Editing a nanobody against a Paenibacillus BC1872 family protein

The target is a BC1872 family protein from Paenibacillus, possibly a single domain of it: MTREEILKLEGRLLDAAVAKHVMGWTDFTPIDPDYDFTVRANGRNSNYATSPDGKRTWFPVYHREISSAWEVLNKLIQLGMEINVGFYEKWDCAIDYRGTQYDEQAETAPEAICKASLLAVLGI

The starting binder is a 113-residue nanobody: EVQLVESGGGVVQPGGSLRLSCVASRITLGSNSMAWYRQTPGNQRDWLATILSGGIEFYADSVKGRFTVSRDNAKNTVYLQMNSLRPEDTALYYCRDLKRGYWGQGTLVTVSS

The two are predicted to dock like this:
């Protein structure tokens, strides 16, 4: 598992990684990269999991919805991380945690937040 | 033409193990996110496991603890290690490239005494 490989994650695949490793979601159904919220005729929804509160539902669209990305920031704060989100030609999320800095840039703020948070939690 | 080719299927007794391989031709899988599915006659394909770029793994409840997905980027190959096999694991097993939606042709696994 390398930083470069993690940074290639996009879309709902990035959301699934954030849901699992940052936000504590469990018991995932298949990850469907093409849709936010997939309902299947056989009743087996894609992009579904058990939230930290024990509810089964679709994990949030962390990479695109700013309100969902804000939940990620709040989780990082609860974990004791220091965070700076800024814009300098691209969005930047800089995380300081236990003397190590995790920085990432992206075209949108939710993407930068998701990628930086994942690197920080994984320690890479 | 891009092809995903599964191999490693065969006949095994209950409790046995098999390792399936999925190799791509004419594309580099790289760290593309990949998944394994299986299908029994008359049924839709069932999802088993997904491995994301970066190596993050997800499993269906039915195989969690028994099956392990992995990859070897140097060999352009994704694996499914299947342990503690049961008769209900008998199926045609497929790999899928989630970036482009490609499927392989399948490899047959038969679990019977």
């Amino acid at each position: 598992m390398t930083r470069e490989e993690i940074l290639k994650l996009e879309g709902r695949l990035l959301d699934a990684a954030v849901a699992k490793h940052v936000m504590g979601w469990t018991d995932f159904t298949p990850i469907d990269p093409d849709y936010d919220f997939t309902v299947r005729a056989n009743g087996r929804n894609s992009n579904y999991a058990t939230s930290p509160d024990g509810k089964r539902t679709w994990f949030p669209v962390y990479h695109r919805e700013i309100s969902s990305a804000w939940e990620v920031l709040n989780k990082l704060i609860q974990l004791g991380m220091e965070i700076n989100v800024g814009f300098y030609e691209k969005w930047d999320c800089a995380i300081d945690y236990r003397g190590t800095q995790y920085d990432e840039q992206a075209e949108t703020a939710p993407e930068a937040i998701c990628k930086a948070s994942l690197l920080a939690v994984l320690g890479i | 033409e891009v092809q995903l080719v599964e191999s490693g299927g065969g006949v095994v007794q209950p409790g046995g193990s098999l390792r399936l391989s999925c190799v791509a031709s004419r594309i580099t899988l790289g760290s593309n996110s990949m998944a394994w599915y299986r299908q029994t006659p008359g049924n839709q394909r069932d999802w088993l496991a997904t491995i994301l770029s970066g190596g993050i793994e997800f499993y269906a409840d039915s195989v969690k603890g028994r099956f392990t997905v992995s990859r070897d980027n140097a060999k352009n190959t994704v694996y499914l290690q299947m342990n503690s096999l049961r008769p209900e694991d008998t199926a045609l097993y497929y790999c899928r490239d989630l970036k482009r939606g490609y499927w392989g042709q399948g490899t047959l696994v038969t679990v019977s005494s």

All structures and binding effects here come from computation, not measurement. Residues are numbered sequentially along each chain, not by an antibody scheme.

The binder's CDR2 loop lies against the target's helices. Its Leu52 rests on target Leu9, Leu13 and Ala17, its Ile56 on Ile6, Ala17 and His21, and its Phe58 on Ala16, Lys20, Phe28 and Ile31. The framework reaches the target's loops, with binder Trp47 against Phe28, Thr29 and Pro30, and salt bridges from binder Asp46 to Arg44 and binder Lys64 to Asp27. Each variant edits the current lead, initially this design.

If the edit serine 53 to valine went into the binder, would the predicted complex be more or less stable?

Result: More stable. In CDR2, Ser53 hydrogen-bonds to the backbone of target Glu5 and touches Leu9. Valine gives up that bond but packs against target Lys8 and Leu9, suggesting that a compact nonpolar group suits the leucine and the lysine's hydrocarbon stem. This variant becomes the current lead.

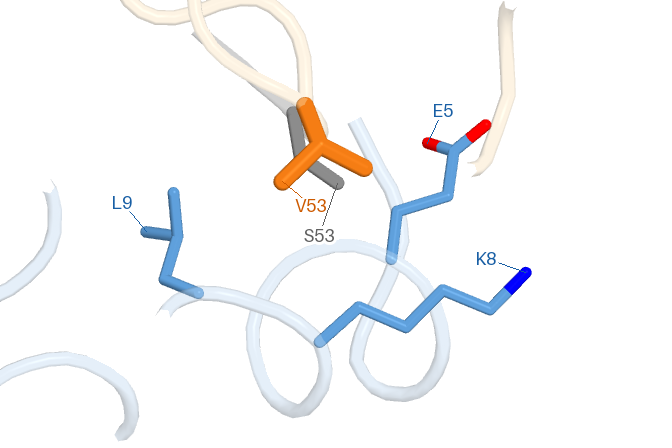
Serine 53 to valine beside target Glu5, Lys8 and Leu9, with the old side chain gray, the new one orange and target residues blue. Here and below, any dashes link polar atoms that lie close in one sampled model; a bond that most other predictions lack is treated as absent in the text.

True or false: the serine 33 to leucine variant is predicted to bind less tightly than the current lead.

Result: True, much less tightly. Ser33 in CDR1 only grazes target Leu9 and Leu13. Leucine might seem a natural partner for them, but no reliable complex emerges, perhaps because the gap is too narrow.

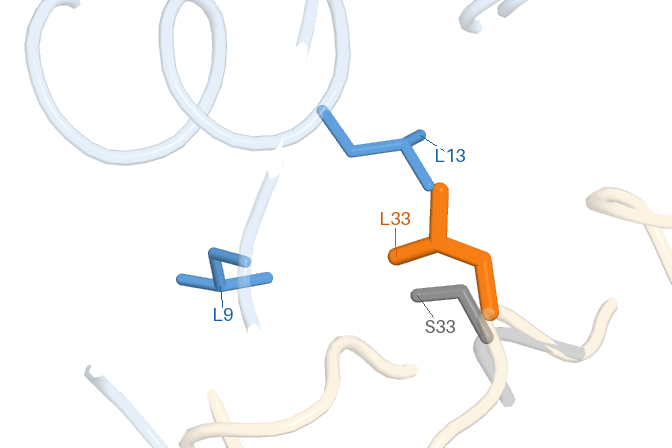
Serine 33 to leucine, overlaid on the earlier pose near target Leu9 and Leu13.

True or false: combining glycine 54 to tyrosine, glutamate 57 to leucine and leucine 98 to isoleucine is expected to outperform the current lead.

Result: False, it is expected to underperform badly. In the lead's CDR2, Gly54 brushes target Met1, Glu5 and Ile6, and the Glu57 backbone hydrogen-bonds to target Lys20. Leu98 in CDR3 skims target Leu13 and Pro33. The variant has no dependable pose, and no single edit can be blamed.

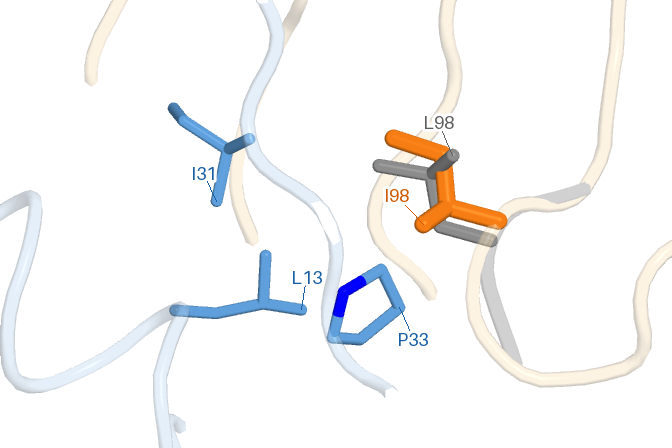
Leucine 98 to isoleucine, overlaid on the earlier pose near target Leu13, Ile31 and Pro33.

Is the leucine 52 to lysine variant predicted to improve on the current lead?

Result: No, it is a large step backward. Leu52 sits on the nonpolar patch of target Leu9, Leu13 and Ala17, and with lysine the binder cannot be placed confidently. Burying a charge there is probably costly, and the leucine's shape may matter too.

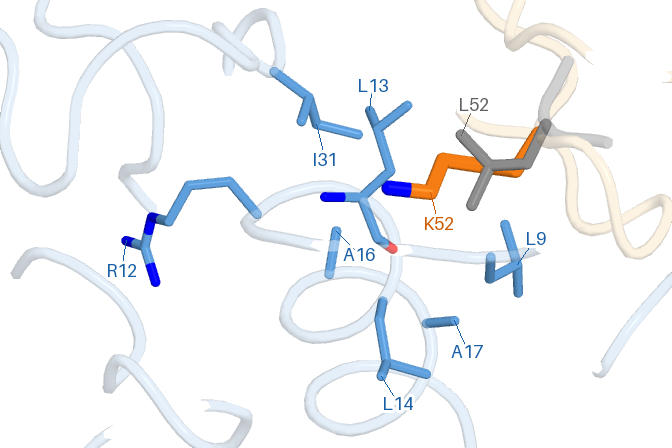
Leucine 52 to lysine, overlaid on the earlier pose near target Leu9, Leu13 and Ala17.

True or false: compared with the current lead, glycine 54 to aspartate changes predicted binding very little.

Result: False; it deteriorates sharply, leaving no credible pose. Gly54 lies just against target Met1, Glu5 and Ile6, so a side chain may lack room. An acid could also repel Glu5.

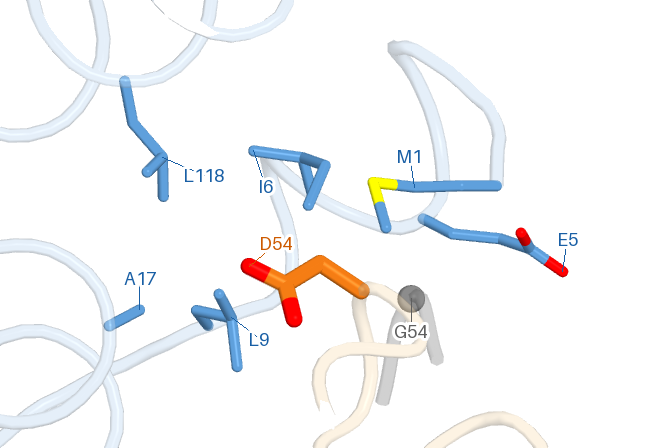
Glycine 54 to aspartate, overlaid on the earlier pose near target Met1, Glu5 and Ile6.

With glycine 54 to phenylalanine, would the modelled complex be more or less stable?

Result: Much less stable. The glycine's light contact with the target helix gives way to an uncertain placement. Since an uncharged ring fares as poorly as aspartate, limited space or a need for glycine's backbone flexibility is a likelier explanation than charge.

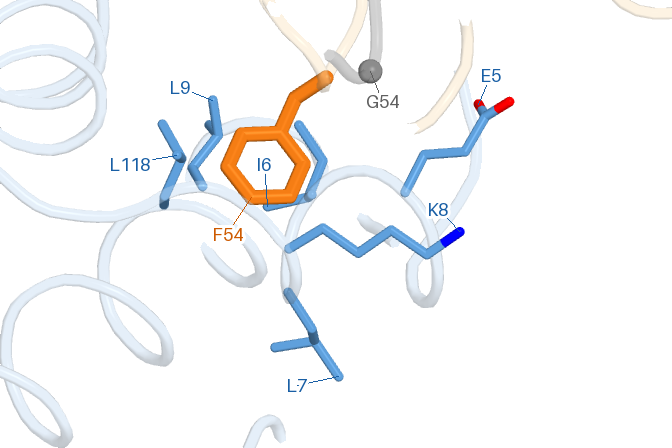
Glycine 54 to phenylalanine, overlaid on the earlier pose near target Glu5, Ile6 and Leu9.

True or false: a variant with threonine 28 to aspartate, serine 31 to aspartate and glycine 101 to lysine is predicted to bind less tightly than the current lead.

Result: False; it is predicted to bind more tightly. In CDR1, Ser31 hardly reaches target Lys8, whereas Asp31 packs against it and forms a salt bridge. In CDR3, Gly101 has no lasting contact, whereas Lys101 bridges to target Asp32 and Asp34. Binder position 28 stays clear of the target before and after. Pairing opposite charges plausibly helps, though the edits are not tested separately. All three pass into the current lead.

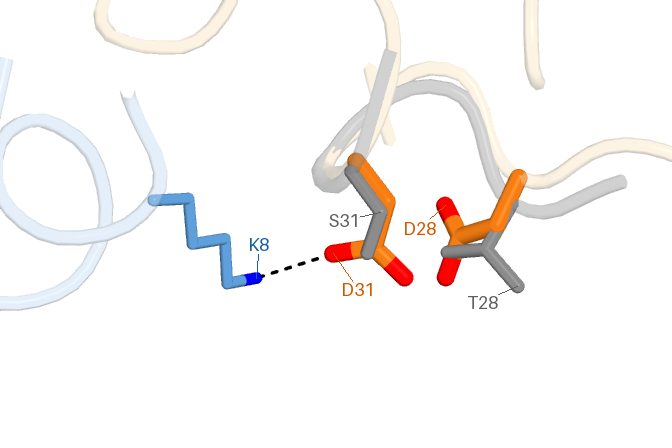
Serine 31 to aspartate and threonine 28 to aspartate, shown with target Lys8.

True or false: the arginine 100 to lysine variant would outperform the current lead in predicted binding.

Result: True, it would. Neither side chain at this CDR3 position holds a steady contact with the target, so the contacts do not explain the gain. Lys100 joins the current lead.

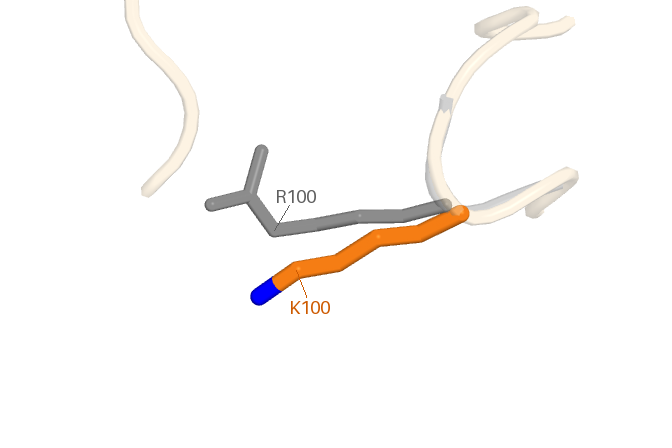
Arginine 100 to lysine, with no target residue close enough to be drawn.

Are aspartate 31 to glutamate, leucine 52 to phenylalanine and glycine 55 to glutamine together predicted to be an improvement?

Result: No, a major step backward. In the lead, Asp31 pairs with target Lys8, Leu52 rests on target Leu9 and Leu13, and Gly55 in CDR2 grazes target Met1. Every replacement is larger, so crowding could explain why no trustworthy pose remains, but the culprit is unknown.

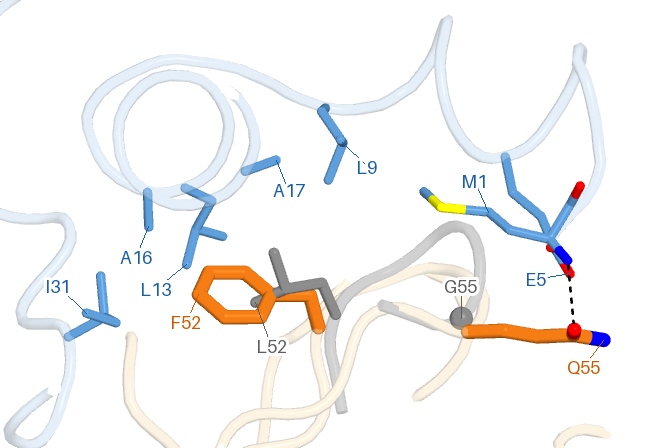
Leucine 52 to phenylalanine and glycine 55 to glutamine near target Met1, Leu9 and Leu13.

True or false: glycine 30 to glutamate, serine 33 to leucine and glycine 54 to methionine together change predicted binding very little.

Result: False; it deteriorates greatly, and the pose becomes unreliable. The lead's Gly30, in CDR1, hydrogen-bonds through its backbone to target Lys8, while its Ser33 and Gly54 touch the target only lightly. Leu33 is already damaging alone, so this says little about the other edits.

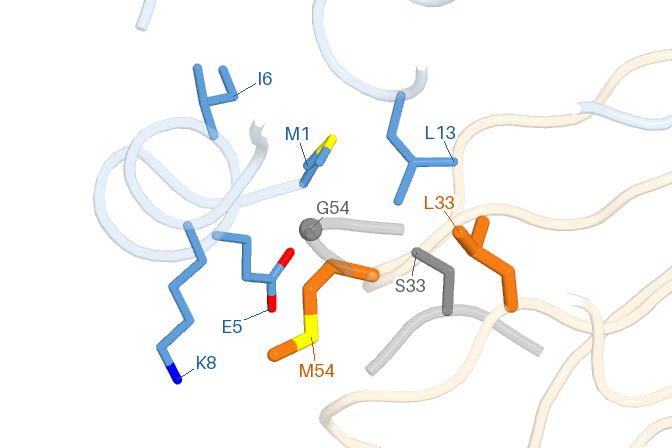
Glycine 54 to methionine and serine 33 to leucine near target Met1, Glu5, Ile6 and Leu13.

Would leucine 52 to histidine make the predicted complex more or less stable?

Result: Far less stable. No convincing arrangement replaces the leucine's packing on target Leu9 and Leu13. A flat, polar ring probably matches this greasy surface poorly.

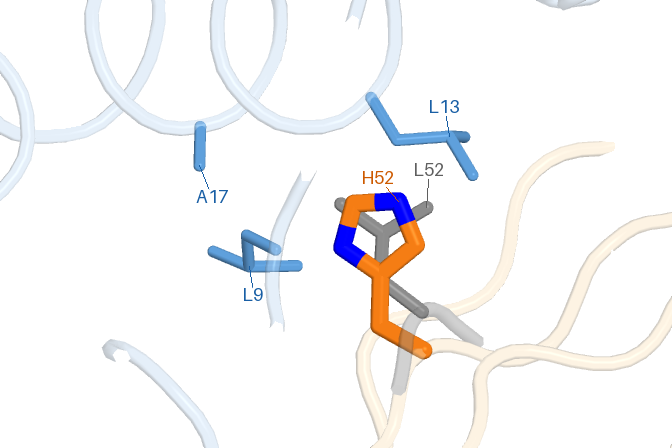
Leucine 52 to histidine beside target Leu9, Leu13 and Ala17.

True or false: the phenylalanine 58 to glycine variant is expected to bind less tightly than the current lead.

Result: True, by a wide margin, with no well-defined pose. The Phe58 ring spans target Ala16 and Lys20 in a helix and Phe28 and Ile31 in a loop. Removing it likely takes away a central anchor.

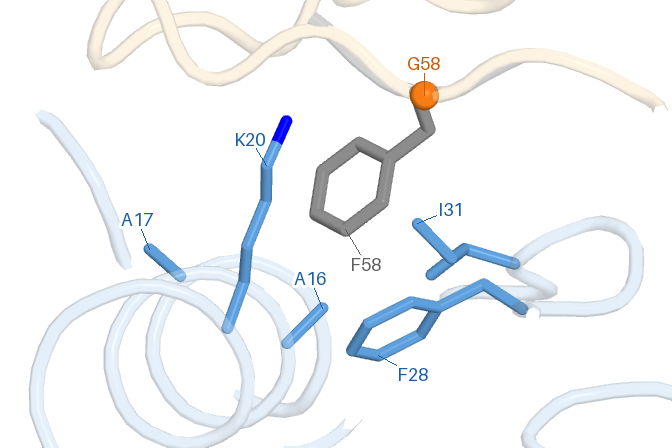
Phenylalanine 58 to glycine, overlaid on the earlier pose near target Ala16, Lys20, Phe28 and Ile31.

True or false: combining leucine 52 to methionine, isoleucine 56 to phenylalanine and phenylalanine 58 to valine is predicted to outperform the current lead.

Result: False, it falls far behind and cannot be positioned reliably. The edits reshape the lead's main nonpolar contacts, including Ile56 against target Met1, Ile6, Ala17 and His21. All the replacements are hydrophobic, which suggests that shape matters as well, though their individual effects are unresolved.

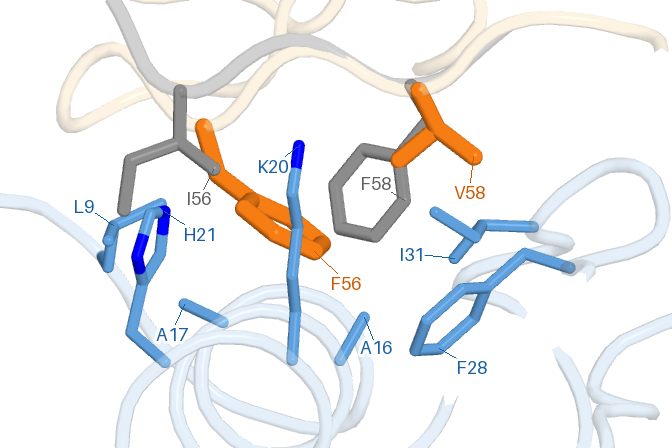
Phenylalanine 58 to valine and isoleucine 56 to phenylalanine, overlaid on the earlier pose near target Ala17, His21, Phe28 and Ile31.

Is the valine 53 to histidine variant predicted to improve on the current lead?

Result: No, it is a step backward. Histidine keeps valine's packing on target Lys8 and Leu9 and adds a hydrogen bond to the Lys8 backbone. However, binder Gly30 loses its own bond to Lys8, so the larger ring may disturb neighboring CDR1.

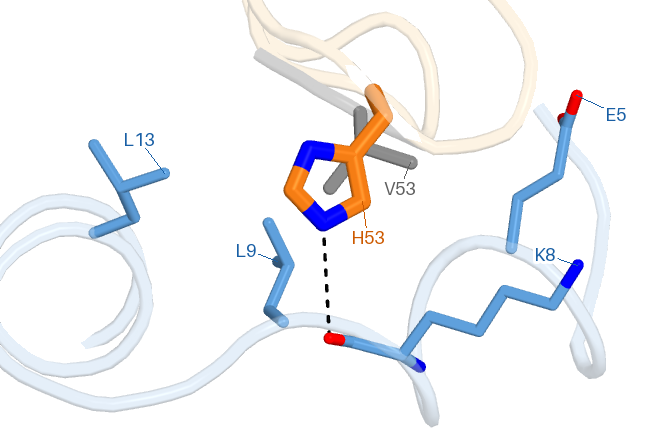
Valine 53 to histidine beside target Glu5, Lys8, Leu9 and Leu13.

True or false: glycine 30 to tryptophan, glycine 55 to leucine and lysine 101 to arginine together leave predicted binding little changed.

Result: False; it deteriorates severely. Trp30 keeps the backbone bond to target Lys8, and Leu55 packs on target Met1, which glycine only brushes. Arg101 packs against and bridges to target Asp34 but drops lysine's bridge to Asp32. Binder Val53 trades target Leu9 for Glu5, binder Ile56 leaves Met1, and binder Gln44 loses a hydrogen bond to Asn42. The interface seems to shift, with no one edit clearly responsible.

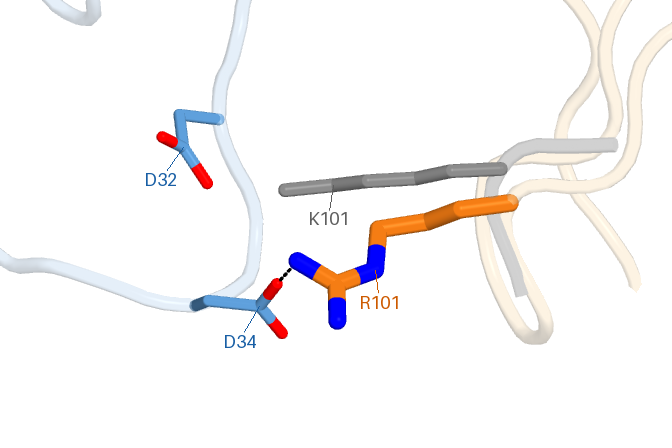
Lysine 101 to arginine beside target Asp32 and Asp34.

If valine 53 to tryptophan went into the binder, would the modelled complex be more or less stable?

Result: Much less stable. Valine packs on target Lys8 and Leu9, while tryptophan lies on Glu5 and Lys8, abandoning Leu9. The bond from binder Gly30 to Lys8 also disappears. The indole is probably too bulky for valine's place.

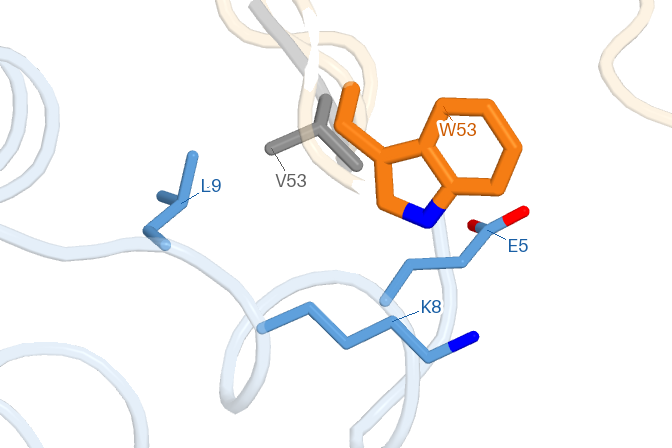
Valine 53 to tryptophan beside target Glu5, Lys8 and Leu9.

True or false: the glycine 54 to leucine variant is predicted to bind less tightly than the current lead.

Result: True, far less tightly. Where glycine skims target Met1, Glu5 and Ile6, leucine yields no dependable complex. Acidic, aromatic and aliphatic replacements all fare alike, suggesting that this spot accommodates little beyond backbone.

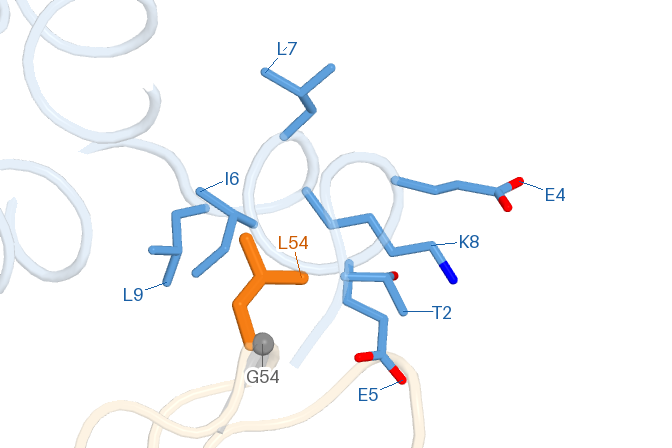
Glycine 54 to leucine, overlaid on the earlier pose near target Glu5, Ile6 and Leu9.

True or false: the valine 53 to glutamate variant is expected to outperform the current lead.

Result: False, it is expected to underperform. Glutamate still touches target Leu9 but loses valine's packing on Lys8 and forms no salt bridge with it. Binder Gln44 gains packing on target Asn42, while binder Gly30 loses its bond to Lys8. Every larger replacement for valine breaks that bond, so compactness may matter most here.

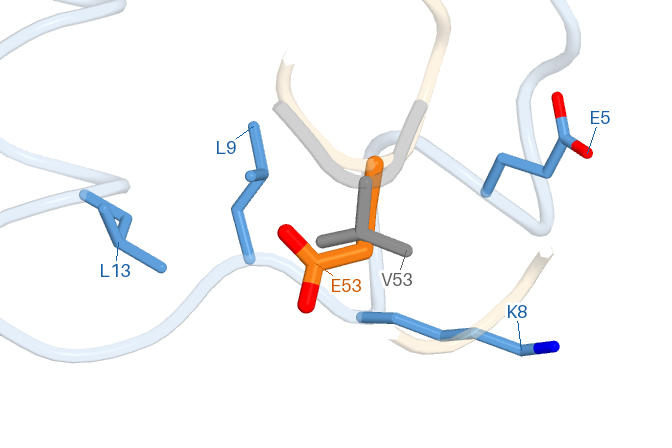
Valine 53 to glutamate beside target Glu5, Lys8, Leu9 and Leu13.

Is phenylalanine 58 to leucine predicted to be an improvement on the current lead?

Result: No, a large step backward, with the pose left uncertain. Leucine is nonpolar but presumably cannot cover target Ala16, Lys20, Phe28 and Ile31 as the broad ring does.

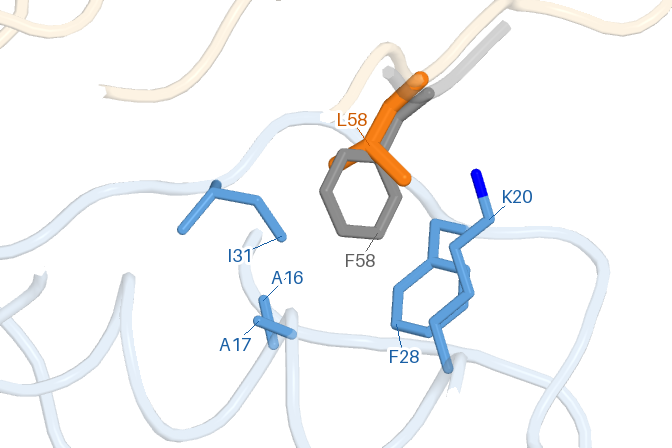
Phenylalanine 58 to leucine beside target Ala16, Lys20, Phe28 and Ile31.

The best design overall carries serine 53 to valine, threonine 28 to aspartate, serine 31 to aspartate, glycine 101 to lysine and arginine 100 to lysine. It has a confidently modelled interface and is predicted to bind far better than the starting design.

Its sequence is: EVQLVESGGGVVQPGGSLRLSCVASRIDLGDNSMAWYRQTPGNQRDWLATILVGGIEFYADSVKGRFTVSRDNAKNTVYLQMNSLRPEDTALYYCRDLKKKYWGQGTLVTVSS

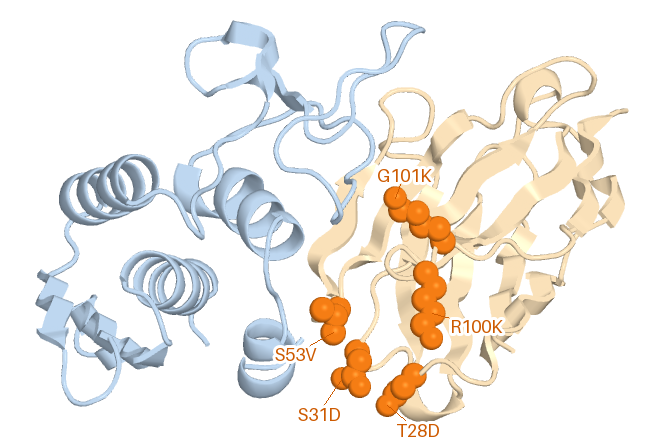
The final complex, with the target pale blue, the binder pale orange and side chains that differ from the start as orange spheres.

For this target, the predictions favor a closely fitted nonpolar core in the binder's CDR2: leucine at 52 on target Leu9 and Leu13, compact valine at 53 on Lys8 and Leu9, isoleucine at 56 on Met1, Ile6, Ala17 and His21, and phenylalanine at 58 between helix and loop.

Around that core, the favored design places an acid at binder 31 against target Lys8 and lysine at binder 101 against Asp32 and Asp34, although these are only tested together. Lysine at binder 100 is favored for reasons the contacts do not reveal. The design also has backbone bonds from binder Gly30 to Lys8 and binder Glu57 to Lys20, along with the framework contacts of Gln44, Asp46, Trp47 and Lys64.

The predictions argue against replacing binder Gly54, putting leucine at 33, making 52 polar or charged, going larger than valine at 53, and shrinking the side chain at 58.